A phenylalanine on one of the target's strands lies where the heavy and light chains of an antibody Fv both reach it. The target is the central Cas2-like domain-containing protein of the PaaX-like transcriptional repressor type, from Candidatus Moranbacteria. Every structure and binding change here comes from a computer's assessment of predicted interfaces, not from measurement.

Target sequence: MGEKVNSILESKIAKSIVKNSVKTSGFICLALYEFGAITLEAFFPPNYSYAKPWRRLFSMYNYEKPDRRNVSENLKRLIEYGLVEKEGNFLKLTEYGKLIIKPAVQKRQIIKKKWDGKYRLVIFDIPEIRKKARVWLREELYLLNYTPLQKSVFIGKYPLTPDIVEKIKKLNLHDFVNYLLVDRVFDEKRLKFL

Starting Fv: VH: QVKLVESGGGVVQPGRSLRLSCEASGFTFSDFDMHWVRQAPGKGLEWVAVISSGGSYKYYADSVKGRFTISRDNSKNTVFMQMDSLRAEDTAVYYCHRRLDPFENKKDYWGQGTLVTVSS VL: DIQMTQSPSTLSASVGDRVTITCRASQSVFSLLAWYQQKAGKAPKLLIYKASTLESGVPSRFSGSGSETDFTLTISSLQPDDVATYYCQQGFIPQGTFGQGTKVEIK

Predicted structure:
Amino acid sequence: MGEKVNSILESKIAKSIVKNSVKTSGFICLALYEFGAITLEAFFPPNYSYAKPWRRLFSMYNYEKPDRRNVSENLKRLIEYGLVEKEGNFLKLTEYGKLIIKPAVQKRQIIKKKWDGKYRLVIFDIPEIRKKARVWLREELYLLNYTPLQKSVFIGKYPLTPDIVEKIKKLNLHDFVNYLLVDRVFDEKRLKFL
Amino acid sequence: QVKLVESGGGVVQPGRSLRLSCEASGFTFSDFDMHWVRQAPGKGLEWVAVISSGGSYKYYADSVKGRFTISRDNSKNTVFMQMDSLRAEDTAVYYCHRRLDPFENKKDYWGQGTLVTVSS
Amino acid sequence: DIQMTQSPSTLSASVGDRVTITCRASQSVFSLLAWYQQKAGKAPKLLIYKASTLESGVPSRFSGSGSETDFTLTISSLQPDDVATYYCQQGFIPQGTFGQGTKVEIK
């Protein structure tokens, strides 16, 4: 009885850490999922302007650039909550960590499909009272390699998944979110990072 | 002083097995991942396997996966490699290697190597 | 596995020459690249780690540069003691693959 309740609570906390972190925890887990194990120092380059290789590897161009303290704090939390383990100089996902990150991994399979050559815009003006919905939408867009063009305007190559569209409807967000298919972009070279 | 001493090499026929050992001294063995690296005669270095400091994680080169098994006994300061289904291309000097840990500034060390010859 | 490709395979130069060896990774390994020196009949010796950091006791004529996929080992003034085979190795993942090696000879 107490063990079952504690396990359920720990699962919710672990999922919250991955979903609600400033995406640094998500990126760490996605990297470890991709490569199985990574040396500790790979997460602490001498100059974080070189963090572009991480973004390129995971196609998350406009993710906020991490700093050493942010990465260190997120790694500590991931280890504390049993999502990541360290032994010797290696970091890897635990079996629990693999389970928690799997939905994000599956969603990212979409960006591996052949691109149809069209861009998508997501434009939203979600009220502050609905802040949780705004945070959720931004995180889903980053997982699909969308990037902000400006505040609350995101552009990407791949369509929103049906689960995102269904949740927009379920949360009654259709009045605040516009989803457009774009045939042409005036200065397409500005989008080479996609 | 850090010392790594390999043993267990020899001449064997294809399809047979050998077990290599590497005894460590001069450092806290249980704090370190341990590697095997091999070098065929006249050829370059090839990384073969690693075992994590506590022994929980093992990784292998594709060329030996399924045939070789790395293990360790931290109470004996020894790392092992069980080599099954040996092939001619496994002929090499096998080195025990403690890789540098730049995060903790711990130095790189190699053993002297042990020769494994696989021939009919 | 991450493939490491070295160039050239063999290099012949005079004492005092500047020698450059390159290493290319099949994907980014950030700056987690080491250079080893191996003299005939001996175990390898670490020269450089983290792409550009000299190991203690290594002569200052050795230097390393590069990041991501393209790395360079330079000997500013080749000495007879530098006759050896040189290897790069990536340390980004546990499967720490080596380049095929570069043999350096004196003319």
């Amino acid at each position: 009885m107490g063990e079952k309740v504690n396990s359920i609570l720990e699962s919710k906390i672990a999922k919250s850490i991955v979903k609600n972190s400033v995406k640094t925890s998500g990126f760490i887990c996605l990297a470890l999922y991709e490569f199985g194990a990574i040396t500790l120092e790979a997460f602490f380059p001498p100059n974080y302007s070189y963090a572009k290789p991480w973004r390129r590897l995971f196609s998350m161009y406009n993710y906020e650039k991490p700093d050493r303290r942010n990465v260190s704090e997120n790694l500590k939390r991931l280890i504390e909550y049993g999502l990541v383990e360290k032994e010797g100089n290696f970091l890897k996902l635990t079996e629990y960590g693999k389970l928690i990150i799997k939905p994000a991994v599956q969603k990212r399979q979409i960006i591996k499909k052949k691109w149809d050559g069209k861009y998508r815009l997501v434009i939203f003006d979600i009220p502050e009272i609905r802040k949780k919905a705004r945070v959720w939408l931004r995180e889903e867009l980053y997982l699909l390699n969308y990037t902000p063009l400006q505040k609350s305007v995101f552009i990407g190559k791949y369509p929103l998944t049906p689960d995102i569209v269904e949740k927009i409807k379920k949360l009654n967000l259709h009045d605040f979110v516009n989803y457009l298919l774009v045939d042409r972009v005036f200065d397409e070279k500005r989008l080479k990072f996609l | 002083q850090v010392k790594l001493v390999e043993s267990g090499g020899g001449v064997v026929q294809p399809g047979r097995s050998l077990r290599l050992s590497c005894e460590a001294s001069g450092f806290t063995f249980s704090d370190f991942d341990m590697h095997w690296v091999r070098q065929a005669p006249g050829k370059g270095l090839e990384w073969v396997a690693v075992i994590s400091s506590g022994g929980s994680y093992k990784y292998y080169a594709d060329s030996v996966k399924g045939r070789f098994t790395i293990s360790r006994d931290n109470s004996k300061n020894t790392v092992f490699m069980q080599m099954d289904s040996l092939r001619a291309e496994d002929t090499a000097v096998y080195y025990c290697h403690r890789r540098l840990d730049p995060f903790e500034n711990k130095k790189d060390y190699w053993g002297q190597g042990t020769l494994v010859t696989v021939s009919s | 596995d991450i493939q490491m490709t070295q160039s050239p395979s063999t290099l012949s130069a005079s004492v005092g020459d500047r020698v450059t060896i390159t290493c290319r990774a099949s994907q980014s390994v950030f700056s987690l690249l080491a250079w080893y020196q191996q003299k005939a009949g001996k175990a390898p010796k670490l020269l450089i780690y983290k792409a550009s950091t000299l190991e203690s006791g290594v002569p200052s004529r050795f230097s390393g540069s590069g990041s991501e996929t393209d790395f360079t080992l330079t000997i500013s003034s080749l000495q007879p003691d530098d006759v050896a085979t040189y290897y790069c190795q990536q340390g980004f993942i546990p499967q720490g693959t080596f380049g095929q090696g570069t043999k350096v000879e004196i003319k």

Numbering runs sequentially along each chain. Binder residues are marked heavy or light, and all others belong to the target. Each candidate is compared with the parent sequence, the best design so far.

Initially, heavy CDR-H2 grips the strand and turn spanning E85 to K92, while heavy D33, heavy V50 and light P94 surround that phenylalanine, F90. Both CDR3 loops meet the stretch from F35 to F44, and light CDR-L1 reaches the helix around P53.

Problem: What does heavy Y57H + light F30L do?

Solution: The modelled interface improves, and this candidate becomes the parent sequence. In CDR-H2, histidine keeps tyrosine's hydrogen bond to E85 and its contacts with E87 and K92. In CDR-L1, the smaller leucine stays on P53 but trades W54 and L57 for A42 and A51, perhaps a snugger fit. Either substitution could be responsible.

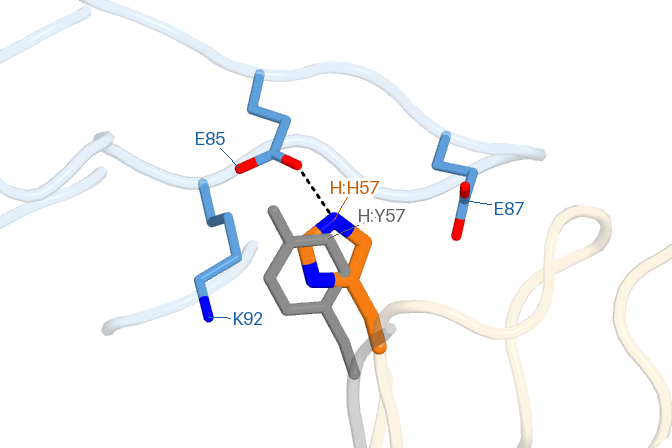
Heavy Y57H beside E85, E87 and K92, with the old side chain gray, the new one orange and target residues blue. Only one of the repeated predictions is pictured each time, with dashes for its possible hydrogen bonds; the text goes by what most predictions agree on, which may be fewer bonds.

Problem: How does heavy S52N + light P94Y fare?

Solution: The modelled interface deteriorates sharply, and no reliable pose emerges. Heavy S52 had hydrogen-bonded to E87, and light P94 in CDR-L3 had nestled against A37, I38 and F90. Both replacements are larger and may crowd this region.

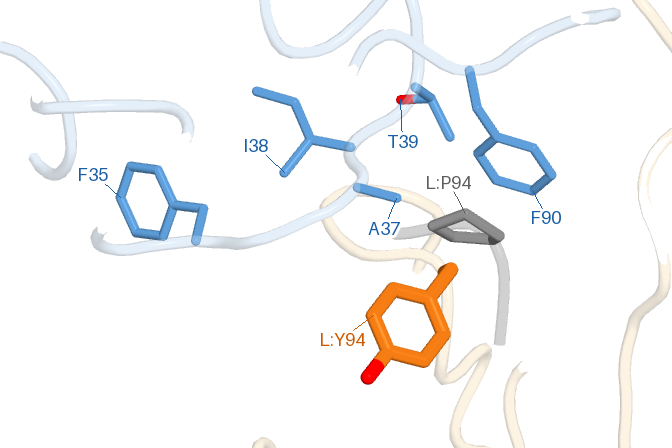
Light P94Y near A37, I38 and F90.

Problem: What follows from heavy D101N, in CDR-H3?

Solution: It improves the modelled interface and joins the parent sequence. Either side chain only grazes N89, so direct contacts explain little, though heavy G55 regains a backbone hydrogen bond to E87. Shedding a negative charge plausibly suits a site bearing E41, E85 and E87.

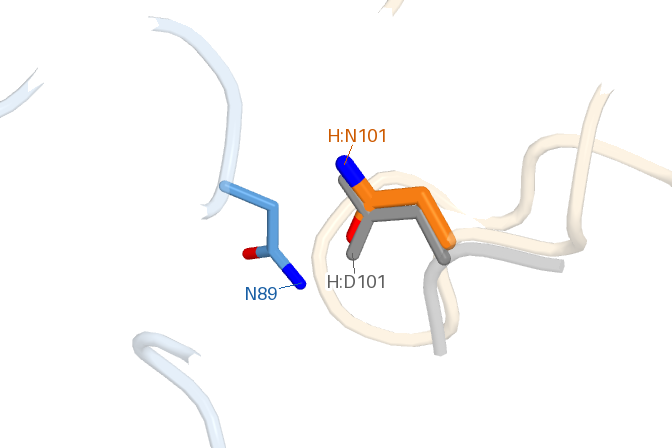
Heavy D101N next to N89.

Problem: What happens with heavy D33A + heavy H57L?

Solution: A large deterioration of the modelled interface results, and the pose shifts. Heavy D33, in CDR-H1, had touched G88 and F90 and hydrogen-bonded to the N89 backbone, whereas alanine holds no lasting contact. The leucine leaves E85, E87 and K92 for F35. Two holds on the strand and turn vanish together.

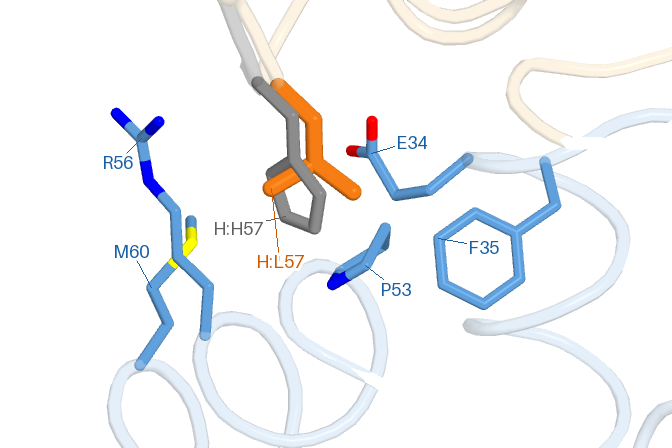
Heavy H57L near F35, with the old binder overlaid on the new pose.

Problem: What is the effect of heavy G54H + light F92W?

Solution: The modelled interface deteriorates greatly. Histidine adds packing and a backbone hydrogen bond to E87. Tryptophan keeps the main-chain bonds to T39 and exchanges W54 for I38 and P53. These contacts do not account for the loss, although the added bulk could strain either loop.

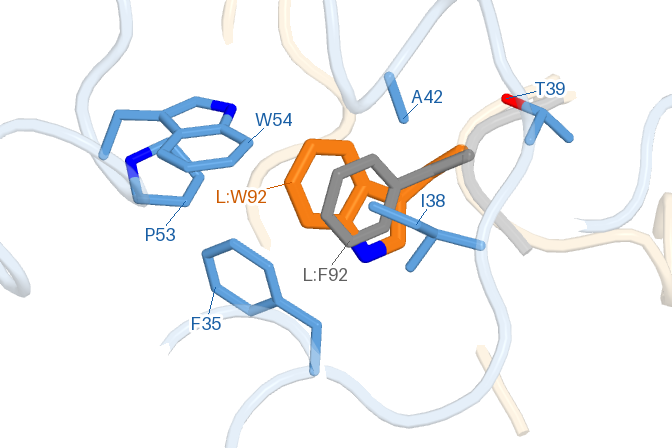
Light F92W among F35, I38, T39, A42 and P53.

Problem: How does heavy G55Y compare?

Solution: The modelled interface is essentially unchanged, so the parent sequence stands. This CDR-H2 position binds E87 through its backbone, which tyrosine also does, and the ring finds no partner.

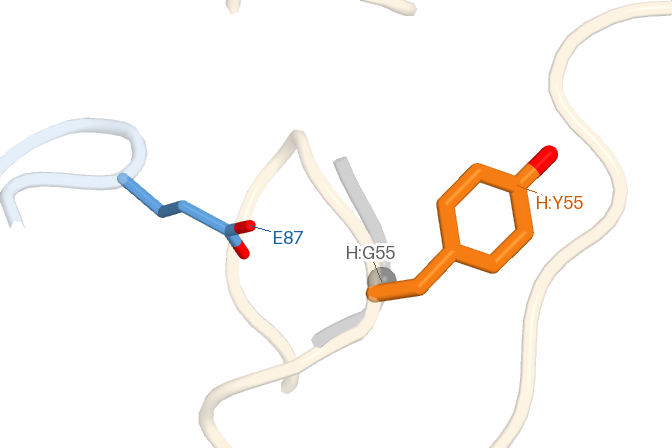
Heavy G55Y beside E87.

Problem: What does heavy D33S do alone?

Solution: The modelled interface deteriorates severely, leaving no trustworthy pose. This isolates the aspartate's importance. Serine is polar but shorter and uncharged, and probably cannot reproduce the bond to the N89 backbone.

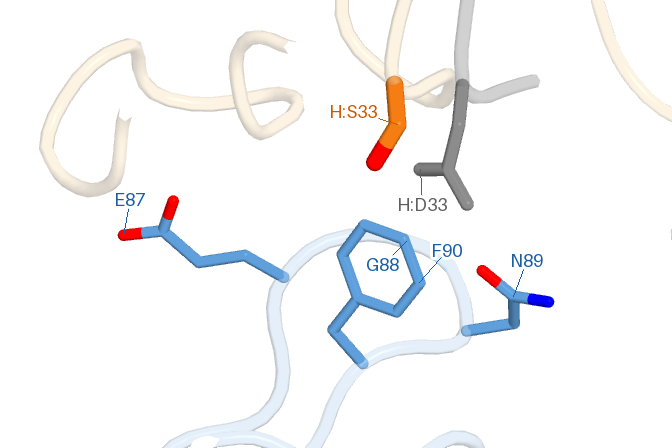
Heavy D33S by G88, N89 and F90.

Problem: And heavy D33S + heavy H57I?

Solution: Here the modelled interface deteriorates, with a shifted pose. Serine touches only F90, while isoleucine rests on F90 and K92 without histidine's bond to E85. The loss is smaller than with heavy D33S alone, perhaps because hydrophobic contact with F90 partly compensates.

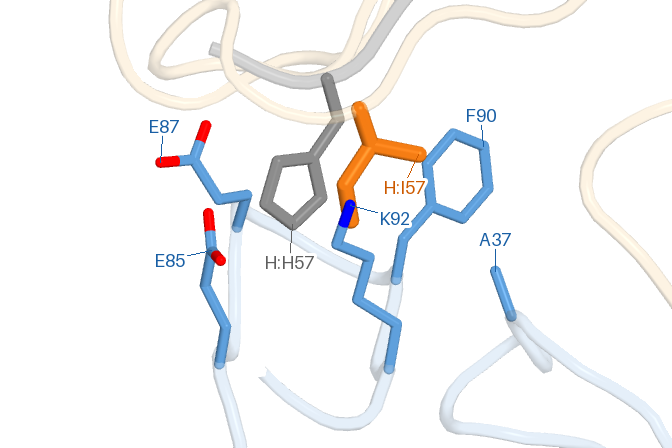
Heavy H57I near E85, F90 and K92.

Problem: What comes of heavy D33G + light L32M?

Solution: The modelled interface deteriorates steeply, and the pose cannot be placed with confidence. Glycine removes the side chain that held the N89 backbone, while flexible methionine replaces a CDR-L1 leucine lying against E41 and A42. Losing the aspartate may be enough, so methionine's effect stays unknown.

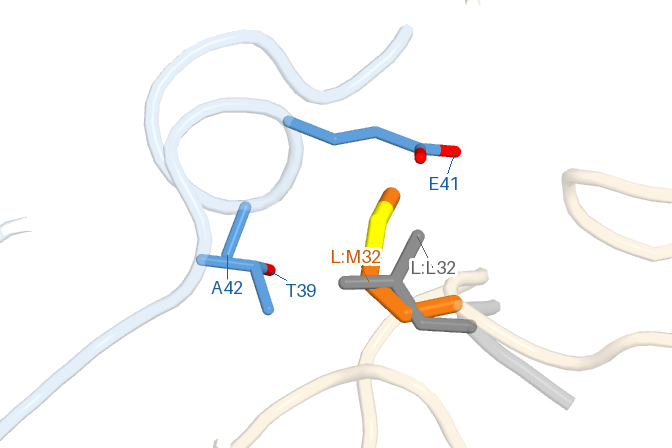
Light L32M near T39, E41 and A42.

Problem: How does light S28A + light P94G turn out?

Solution: Deterioration of the modelled interface is large, with no dependable pose. The serine had touched P53, and the proline A37 and F90. Glycine gives up proline's nonpolar ring and rigidity, a plausible cause that the pairing cannot establish.

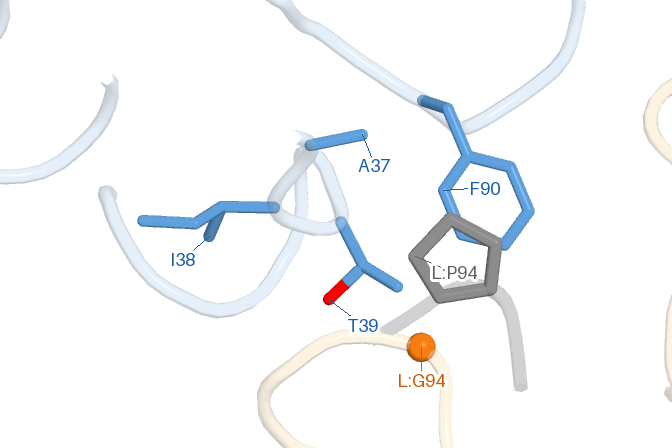
Light P94G near A37, I38 and F90.

Problem: What about heavy D33S + light P94L?

Solution: The modelled interface deteriorates heavily. Serine merely brushes E87 and G88. Leucine keeps A37 and F90 and adds a main-chain hydrogen bond to A37, but heavy G55 and heavy S56 lose their backbone bonds to E87. One new bond apparently cannot offset a loosened heavy chain.

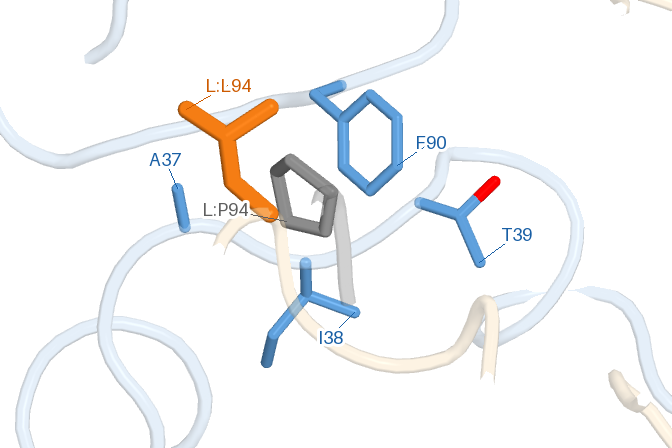
Light P94L beside A37 and F90.

Problem: What does light G91S change?

Solution: The modelled interface holds about level, and the substitution is not kept. Like glycine, serine bonds to T39 through the CDR-L3 backbone, so its hydroxyl seems to add nothing.

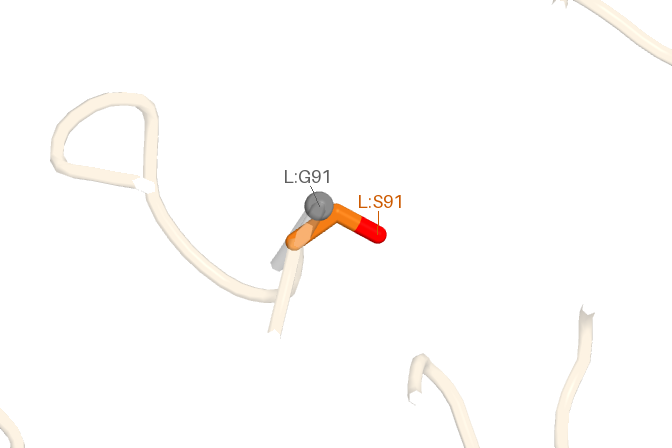
Light G91S, with no target residue near enough to draw.

Problem: How does heavy H57F + heavy P102S perform?

Solution: The modelled interface improves, making this the parent sequence. Phenylalanine forfeits the hydrogen bond to E85 but spreads across E85, E87, F90, L91 and K92, and heavy S56 now bonds to E85. In CDR-H3, proline only leaned on E41, whereas serine bonds to it through both its hydroxyl and the backbone NH that proline lacks. Both changes make chemical sense, but neither is tested alone.

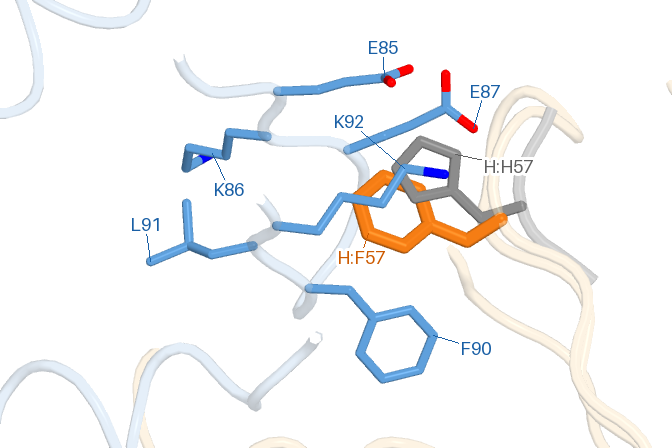
Heavy H57F against E85, E87, F90, L91 and K92.

Problem: What results from heavy S102V + light F92L?

Solution: This pair makes the modelled interface deteriorate. Valine touches E41 but loses both hydrogen bonds. Leucine retains F35 and the T39 bonds and reaches L57, yet gives up I38, A42 and P53. Lost polar pairing and lost aromatic coverage could each contribute.

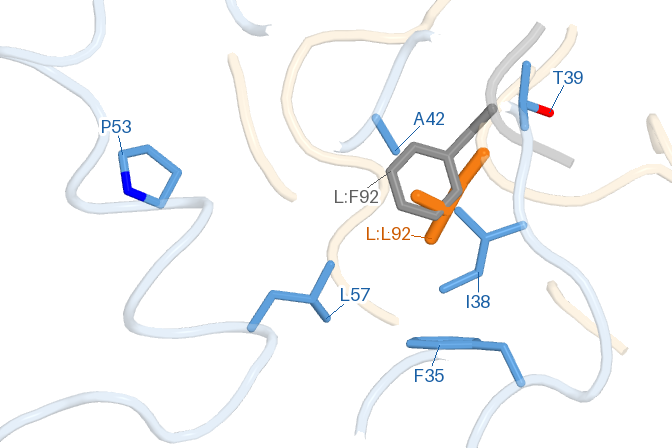
Light F92L near F35, T39, A42 and L57.

Problem: What is the outcome of light S28F?

Solution: The modelled interface deteriorates. The ring extends from P53 to R56 and L57, but light L30 loses A51, heavy Y59 loses A37, and heavy S56 loses its bond to E85. Bulk at this edge may nudge the Fv off its other contacts.

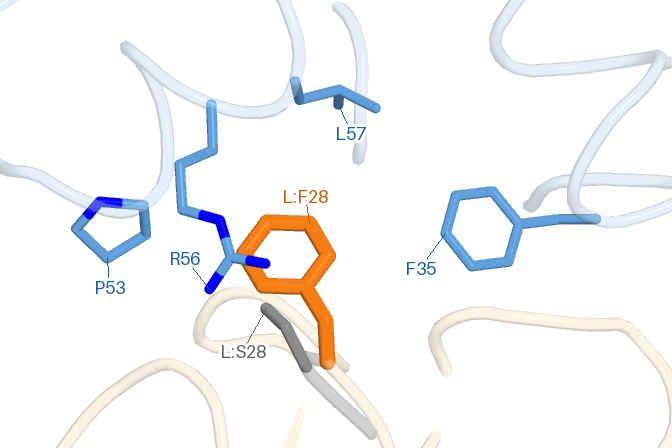
Light S28F by P53, R56 and L57, with the old binder overlaid on the new pose.

Problem: Where does light L32I + light P94L lead?

Solution: It leads to a major deterioration of the modelled interface, this time with heavy D33 intact. Isoleucine still touches E41 and A42. Leucine again bonds to the A37 backbone but no longer lies against A37 or I38, and heavy V50 loses F90. Proline's compact ring may fit better, though blame cannot be divided.

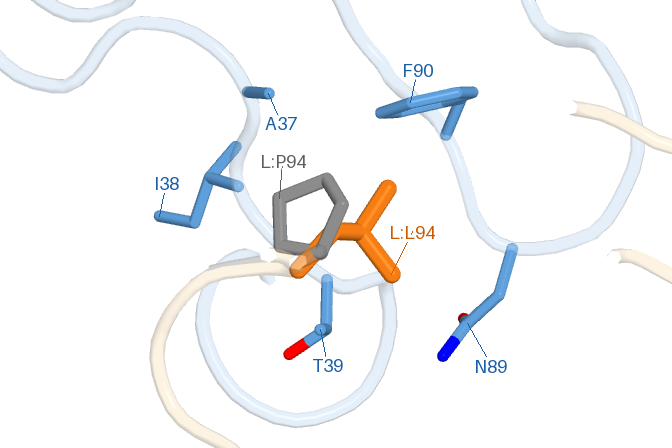
Light P94L near A37, I38 and F90.

Problem: What does light L32V do?

Solution: The modelled interface deteriorates. Valine still meets E41 and A42, but heavy F103 loses E41, light S28 loses P53 and light L30 loses A51. Leucine's particular shape may keep its neighbours seated.

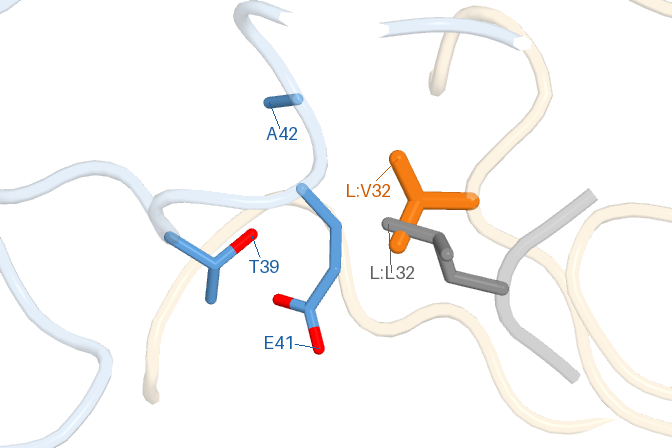
Light L32V beside E41 and A42.

The best design carries heavy Y57F + heavy D101N + heavy P102S + light F30L. Its modelled interface is confidently predicted and greatly improved over the start.

Final Fv: VH: QVKLVESGGGVVQPGRSLRLSCEASGFTFSDFDMHWVRQAPGKGLEWVAVISSGGSFKYYADSVKGRFTISRDNSKNTVFMQMDSLRAEDTAVYYCHRRLNSFENKKDYWGQGTLVTVSS VL: DIQMTQSPSTLSASVGDRVTITCRASQSVLSLLAWYQQKAGKAPKLLIYKASTLESGVPSRFSGSGSETDFTLTISSLQPDDVATYYCQQGFIPQGTFGQGTKVEIK

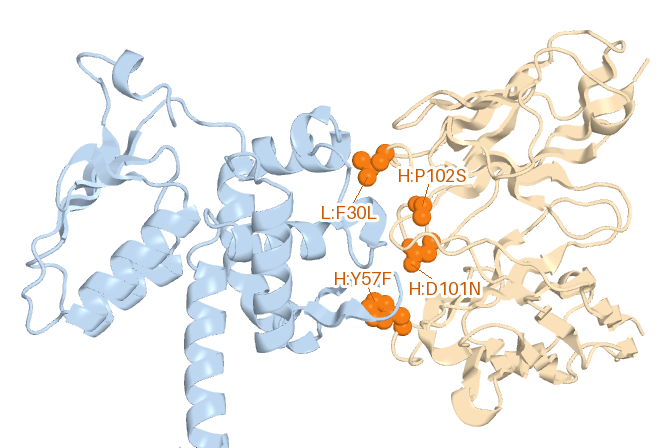
The final complex, with the target pale blue, the binder pale orange and side chains that differ from the start as orange spheres.

The predictions favor aspartate at heavy 33 to hold the N89 backbone, with the CDR-H2 serines and backbone bonding to E87. Around F90 they favor an aromatic ring at heavy 57 and proline at light 94. The acidic surface seems to prefer neutral asparagine at heavy 101 and a small hydrogen-bond donor at heavy 102, facing E41. In the light chain, the predictions favor leucines at 30 and 32 against A42, phenylalanine at 92, and CDR-L3 backbone bonds to T39. The evidence for heavy 57 and 102 and light 30, 92 and 94 comes only from paired substitutions.

The predictions argue against shrinking heavy D33, shortening light L32 or putting a bulky ring at light 28. Side chains added at heavy 55 or light 91, where the backbone does the binding, bring no predicted gain.